# Nanobody design against a Phaeobacter toxin

The target is a toxin from Phaeobacter, with this sequence: MGQPDPLSLYLTPKAQSDLEEVWLYSVRTWGREQADLYLDTLEQVFETLCYLPELAREYTEISPAVRMHQTGQHVVIYQAQADHLAVIRILGVRQNWRGVIRALDA

The starting nanobody (VHH), numbered sequentially along its chain, is: EVQLVESGGGVVQPGGSLRLSCVASRITYRIHAMAWYRQTPGNQRDWLATIYSSGRTNYADSVKGRFTVSRDNAKNTVYLQMNSLRPEDTALYYCRDILWDYWGQGTLVTVSS

Predicted structure:
Amino acid sequence: MGQPDPLSLYLTPKAQSDLEEVWLYSVRTWGREQADLYLDTLEQVFETLCYLPELAREYTEISPAVRMHQTGQHVVIYQAQADHLAVIRILGVRQNWRGVIRALDA
Amino acid sequence: EVQLVESGGGVVQPGGSLRLSCVASRITYRIHAMAWYRQTPGNQRDWLATIYSSGRTNYADSVKGRFTVSRDNAKNTVYLQMNSLRPEDTALYYCRDILWDYWGQGTLVTVSS
């Protein structure tokens, strides 16, 4: 037996909407080919987090706690759940992510 | 608008094999992480396997060693090779585009004598 089994990947509806916005912005800024490559990069981050769900520290200031992993120009907000990795949001590094995170607590 | 179409289901004897295909069409973007699920009546869909754009894979314990997922990016197609089939593998099998949450309509696999 090699590595432990990774968590299965799940994106919330809000995270999927975030990802669509990232893709659309990337297409407008860099063109389709580069946008697709950037999505490959984000997917590789998601894959890594599925193998190493505790890679980022927990932000316990909200309940339930989330983990935040910065990659390039975005922050991946996620939770490690029993059988899956839940990607909650994908936000720009300059966004008011604190305000967004507090909305999750509501 | 991605459209996913599964195929390759059918009736097979216990111990037999089947290969499922999932073709993505009408894609605005190329496919990324793809997964296979299955569902029996009255139950939730069970995750079976994921394959990433990199080709890296992971599997549910229930199918590990018997099922293999693969992909052909040139054809926007993913495959599920199912070996050593058992009656409990009887289900409707779905592929899913994980990032965008698109699902196919499913292909039926029946394992019986």
């Amino acid at each position: 037996m090699g590595q432990p089994d990774p968590l299965s990947l799940y994106l919330t509806p809000k995270a999927q909407s975030d990802l669509e916005e990232v893709w659309l912005y990337s297409v407008r800024t860099w063109g389709r080919e580069q946008a697709d490559l950037y999505l490959d990069t984000l997917e590789q981050v998601f894959e890594t987090l599925c193998y190493l769900p505790e890679l980022a520290r927990e932000y316990t200031e909200i309940s339930p706690a989330v983990r935040m992993h910065q990659t390039g120009q975005h922050v991946v907000i996620y939770q490690a759940q029993a059988d899956h990795l839940a990607v909650i949001r994908i936000l720009g590094v300059r966004q008011n992510w604190r305000g967004v995170i507090r909305a999750l607590d509501a | 608008e991605v459209q996913l179409v599964e195929s390759g289901g059918g009736v097979v004897q216990p111990g037999g094999s089947l290969r499922l295909s999932c073709v993505a069409s009408r894609i605005t973007y190329r496919i990324h992480a793809m997964a296979w699920y299955r569902q029996t009546p009255g139950n939730q869909r069970d995750w079976l396997a994921t394959i990433y754009s990199s080709g890296r894979t992971n599997y549910a314990d229930s199918v590990k060693g018997r099922f293999t997922v693969s992909r052909d990016n040139a054809k926007n197609t993913v495959y599920l090779q199912m070996n050593s089939l058992r009656p409990e593998d009887t289900a409707l099998y779905y592929c899913r585009d994980i990032l965008w949450d698109y699902w196919g309509q499913g292909t039926l696999v029946t394992v019986s004598s």

All structures and binding outcomes here are computed predictions, with no measured affinities behind them.

## CDR3 and the target's Leu19 patch

Trp100Phe, in CDR3, gives a better predicted binder than the starting sequence. The tryptophan lies against target Leu19, Glu20, Trp23 and Leu39, and phenylalanine keeps all of these but Trp23. Elsewhere, binder Arg56 loses a hydrogen bond to target Gln3. Lost contacts do not explain a gain, though the smaller ring may sit more comfortably on this largely nonpolar patch. The mutant becomes the parent sequence, the best design so far, on which the next replacement is made.

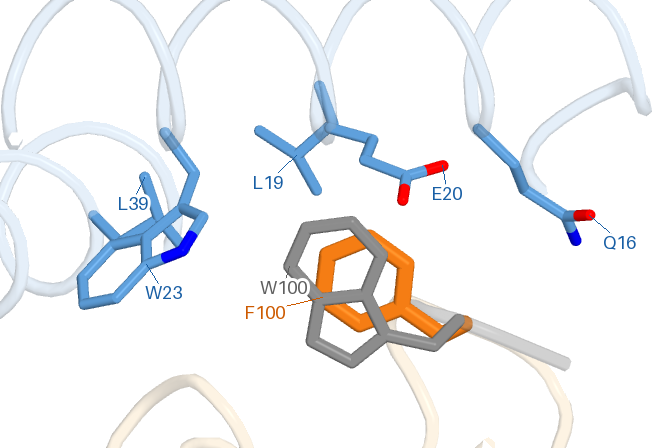
Trp100Phe beside target Gln16, Leu19, Glu20, Trp23 and Leu39, with the old side chain in gray, the new one in orange and target residues in blue. Here and below, any dashes link polar atoms that lie close in one sampled model; a bond that most other predictions lack is treated as absent in the text.

## CDR2 along the acidic helix

With Tyr52Ile, in CDR2, the nanobody is a far poorer predicted binder than the parent sequence. The tyrosine rests against Glu43 and Glu47, a turn apart on a target helix. The mutant cannot be placed on the target with confidence, so its contacts are unknown. A short, branched side chain probably cannot cover the helix as a flat ring does.

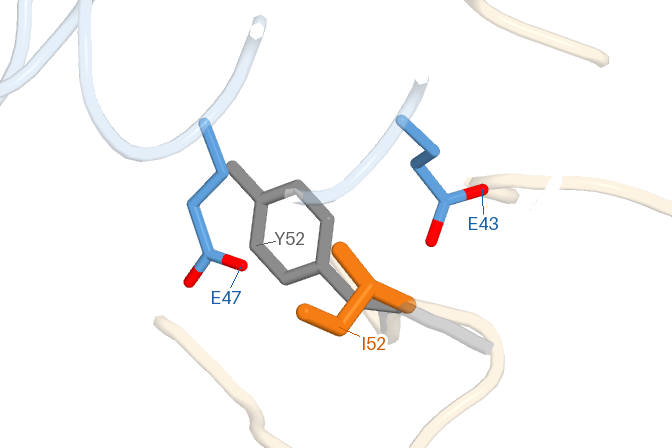
Tyr52Ile laid onto the parent sequence's pose, with target Glu43 and Glu47.

Next door, Ser53Asp also makes a much poorer predicted binder. The serine's hydroxyl hydrogen-bonds to target Asp40 and Glu43, and its backbone bonds to Glu43 as well. No reliable binding geometry emerges for the mutant. The likely cause is repulsion, since aspartate puts a negative charge where a hydrogen-bond donor faced the target's carboxylates. Ser53 is retained.

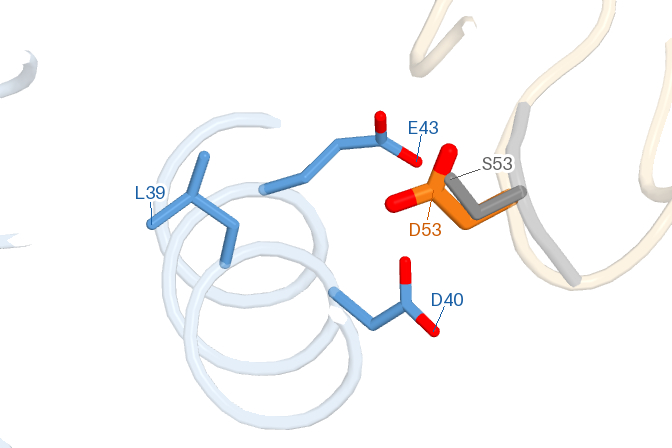
Ser53Asp superimposed on the parent sequence's pose, with target Leu39, Asp40 and Glu43.

The Tyr52Glu mutant is a far poorer predicted binder and is discarded. In place of the ring that lies over target Glu43 and Glu47, it offers another glutamate, and the modelled complex is too uncertain for contacts to be read. It plausibly suffers both from the missing aromatic surface and from bringing like charges together.

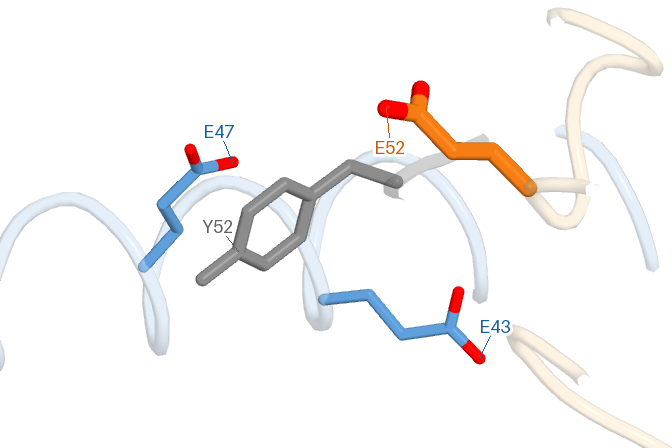
Tyr52Glu with target Glu43 and Glu47.

Tyr52Trp yields a better predicted binder. Tryptophan preserves the tyrosine's contacts with target Glu43 and Glu47 and also reaches Leu9, on a target strand. Taken with the isoleucine and glutamate results, this suggests that the site favors a broad, uncharged ring able to span helix and strand. Trp52 joins Phe100 in the parent sequence.

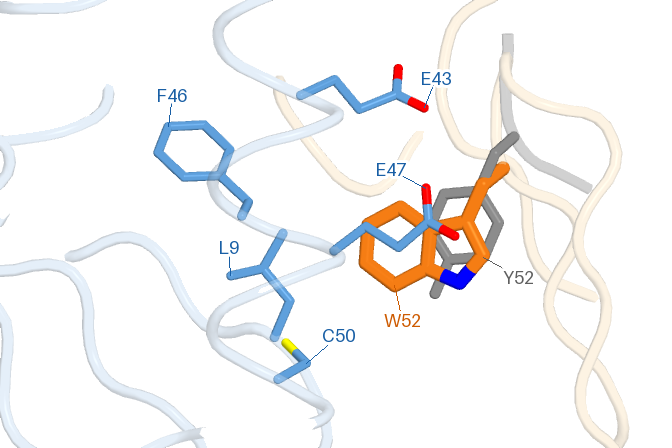
Tyr52Trp among target Leu9, Glu43, Phe46, Glu47 and Cys50.

## CDR1 and the target's aspartates

In CDR1, His32Arg produces a better predicted binder. In the parent sequence, the histidine touches only target Leu39. Arginine keeps that contact, lies along target Glu43, forms salt bridges with Asp36 and Asp40, and hydrogen-bonds to the backbone of Asp36. Its long stem and positive tip appear well matched to a leucine surrounded by acidic residues. The replacement is carried forward.

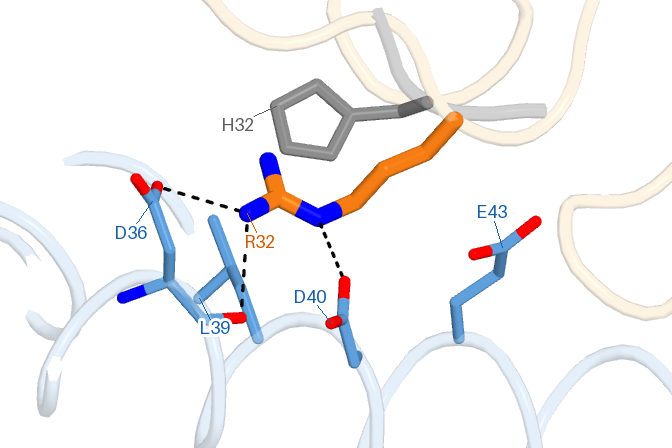
His32Arg with target Asp36, Leu39, Asp40 and Glu43.

## CDR2 near target Pro6 and Glu47

Asn58Phe, at the end of CDR2, leaves predicted binding about the same. The asparagine touches Pro6 in a target loop, and phenylalanine extends that contact to target Leu7 and Ser8. The extra coverage brings no evident benefit, perhaps because this stretch near the target's N terminus is a weak anchor. The parent sequence keeps Asn58.

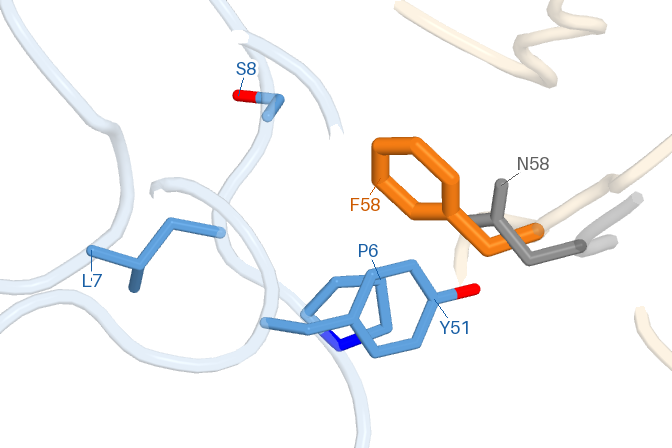
Asn58Phe with target Pro6, Leu7, Ser8 and Tyr51.

A poorer predicted binder results from Ser54Asn, also in CDR2. Serine and asparagine both hydrogen-bond to target Glu47, so the differences lie elsewhere. Binder Trp52 loses contact with target Phe46 and Cys50, and binder Arg32 with target Glu43, while binder Asn58 gains a hydrogen bond to target Tyr51. The bulkier amide may shift the loop enough to unseat the tryptophan. Ser54 stays.

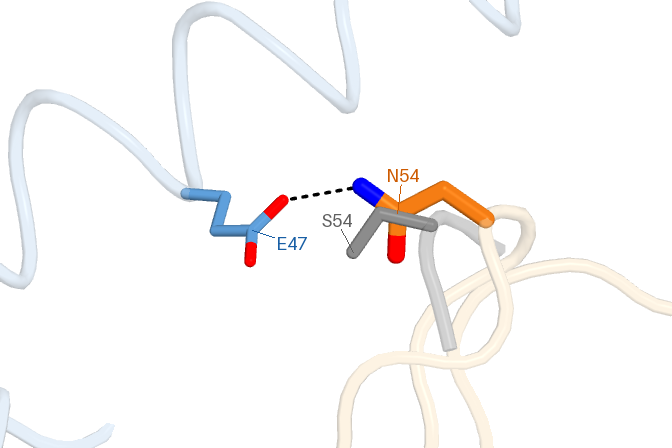
Ser54Asn next to target Glu47.

Asn58Asp is a poorer predicted binder than the parent sequence and is not kept. Aspartate still touches target Pro6 and adds a hydrogen bond to target Tyr51. Binder Tyr29 now meets target Trp23, while binder Ala33 no longer rests against target Glu43. These contacts do not clearly explain the result, although added negative charge may be unfavorable against so acidic a surface.

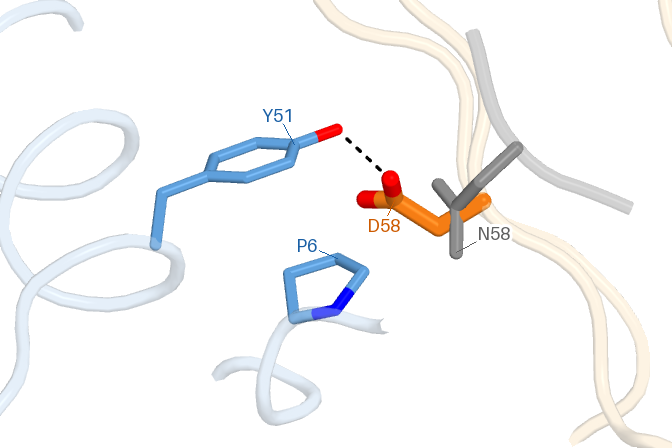
Asn58Asp with target Pro6 and Tyr51.

## CDR1 and CDR2 from target Asp36 to Tyr51

The CDR1 mutant Ala33Gly is neither a better nor a poorer predicted binder. Removing the methyl group ends its contact with target Glu43, but the backbone hydrogen bond to that residue survives. Binder Arg32 loses its contact with target Glu43 and its bond to the Asp36 backbone, while the backbone of binder Leu99 gains a hydrogen bond to target Gln16. The methyl seems dispensable, but with nothing gained, Ala33 remains.

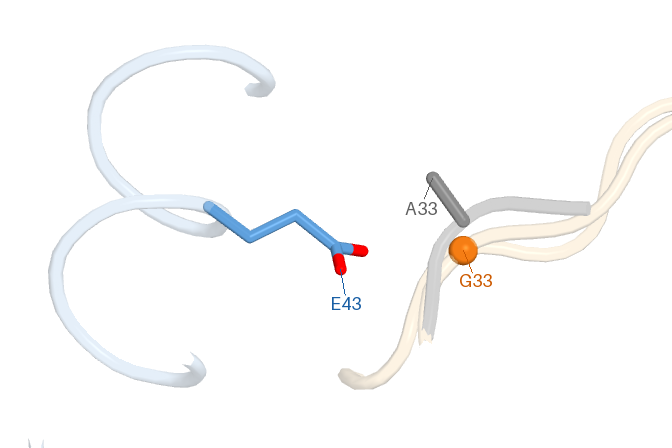
Ala33Gly beside target Glu43.

Arg32Lys gives a comparable predicted binder. Lysine reproduces the arginine's salt bridges to target Asp36 and Asp40 and its contacts with Leu39 and Glu43, lacking only the bond to the Asp36 backbone. Binder Tyr29 also settles against target Trp23 and Leu39, and the backbone of binder Arg30 bonds to target Asp36. A long, positive side chain of either kind appears to suffice. The parent sequence retains arginine.

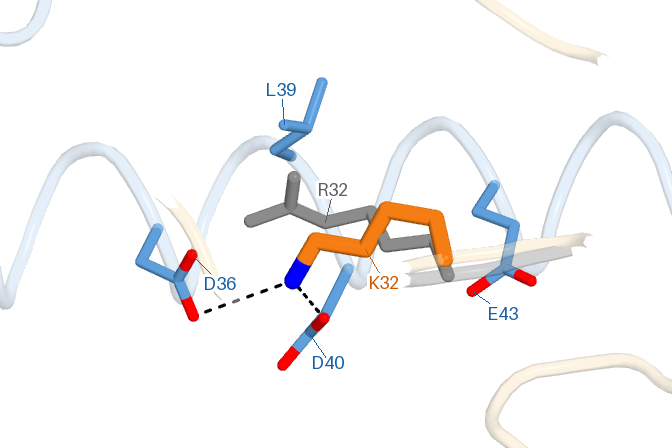
Arg32Lys with target Asp36, Leu39, Asp40 and Glu43.

In CDR2, Arg56Phe makes the nanobody a poorer predicted binder. The arginine lies against target Glu47 and Tyr51 and forms a salt bridge with Glu47. Phenylalanine still touches the glutamate, but it cannot pair with the charge and no longer meets Tyr51. Those losses probably account for the decline, and Arg56 is kept.

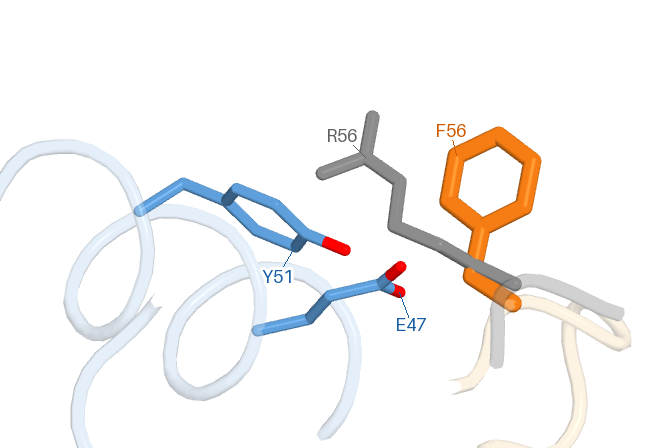
Arg56Phe with target Glu47 and Tyr51.

Arg32Leu turns the parent sequence into a far poorer predicted binder and is dropped. Leucine holds on to target Leu39 alone, giving up the arginine's interactions with Asp36, Asp40 and Glu43. Binder Trp52 also parts from target Phe46, and binder Phe100 from target Leu39. New contacts from binder Thr28 and Tyr29 to target Trp23, and a hydrogen bond from binder Asn58 to target Tyr51, do not compensate. Since lysine is tolerated and the mostly neutral histidine is less favorable, positive charge with enough reach looks like the key property.

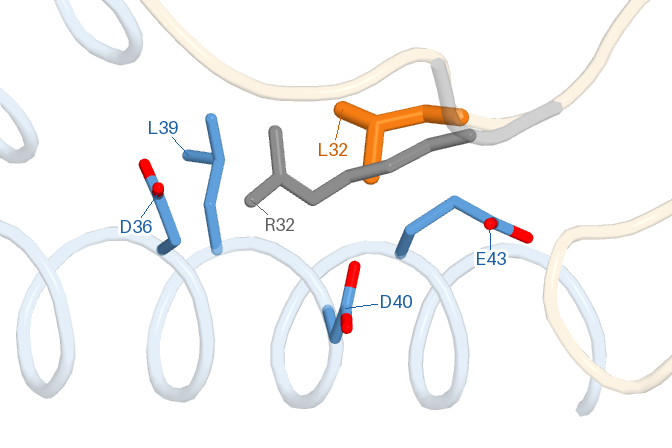
Arg32Leu with target Asp36, Leu39, Asp40 and Glu43.

Predicted binding is essentially unchanged by Ser53Met in CDR2. Methionine gives up the serine's side-chain hydrogen bond to target Glu43, keeps the backbone bond, and lies across target Asp40 and Glu43. Binder Arg30 adds close contact with target Asp40. The position evidently accepts a larger residue without a hydroxyl, which supports charge as the problem with Ser53Asp. Serine stays in the parent sequence.

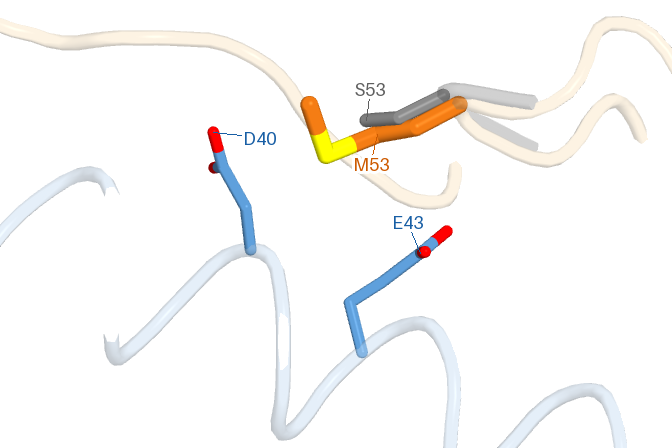
Ser53Met beside target Asp40 and Glu43.

## CDR3 near target Gln16 and Leu19

Phe100Asn, in CDR3, is a poorer predicted binder. Whereas the phenyl ring covers target Leu19, Glu20 and Leu39, asparagine only grazes target Gln16. Binder Arg56 gains a hydrogen bond to target Tyr51, and binder Ala33 loses its close fit against target Glu43. A small polar amide seems ill suited to covering the leucines, and it is not adopted.

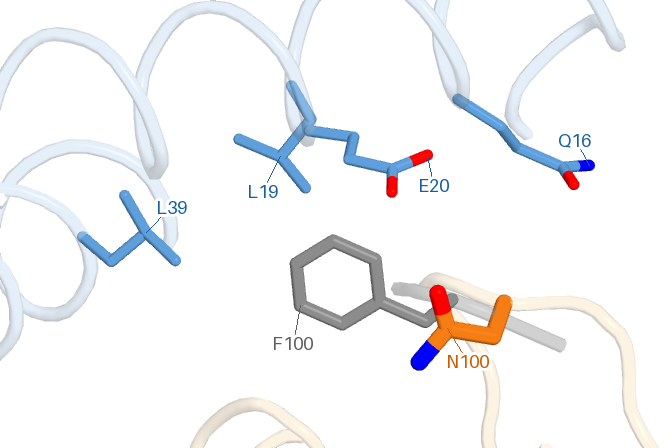
Phe100Asn with target Gln16, Leu19, Glu20 and Leu39.

Phe100Val likewise gives a poorer predicted binder. Valine loses the ring's contacts with target Leu19, Glu20 and Leu39 and makes only marginal contact with Gln16. Binder Leu99 comes away from target Glu43, while binder Tyr29 picks up target Trp23 and Leu39. Being nonpolar is apparently not enough if the side chain cannot reach the patch. Phe100 is retained.

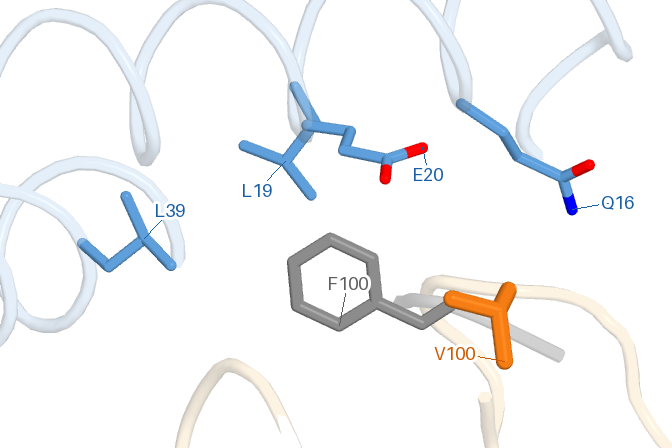
Phe100Val with target Gln16, Leu19, Glu20 and Leu39.

## The whole interface

The best design overall is His32Arg/Tyr52Trp/Trp100Phe. It is a far better predicted binder than the starting nanobody, and its interface is modelled with confidence.

Its sequence is: EVQLVESGGGVVQPGGSLRLSCVASRITYRIRAMAWYRQTPGNQRDWLATIWSSGRTNYADSVKGRFTVSRDNAKNTVYLQMNSLRPEDTALYYCRDILFDYWGQGTLVTVSS

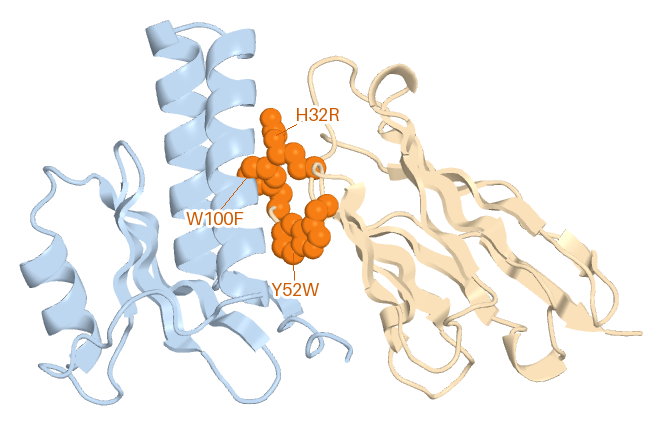
The final complex, with the target in pale blue, the binder in pale orange and the His32Arg/Tyr52Trp/Trp100Phe side chains as orange spheres.

The predictions favor a binder that meets the target's acidic helix with positive charges and covers the neighboring nonpolar surface with aromatic rings. Binder position 32 does best with arginine or lysine, pairing with target Asp36 and Asp40, and position 56 prefers arginine to phenylalanine opposite target Glu47. Position 52 favors tryptophan, which in the final model spans target Leu9, Glu43, Phe46, Glu47 and Cys50. At position 100, phenylalanine is the best residue tried against target Leu19, Glu20 and Leu39. Binder Arg30 adds a salt bridge to target Asp40, and binder Ile98 and Leu99 extend the nonpolar contact, but their importance is untested.

Binder positions 33 and 53 bond to target Glu43 through their backbones and tolerate glycine and methionine, respectively, while phenylalanine at 58 makes little difference. The predictions disfavor acidic residues at binder positions 52, 53 and 58, loss of the ring at 52 or 100, loss of the positive charge at 32 or 56, and asparagine in place of the small serine at 54.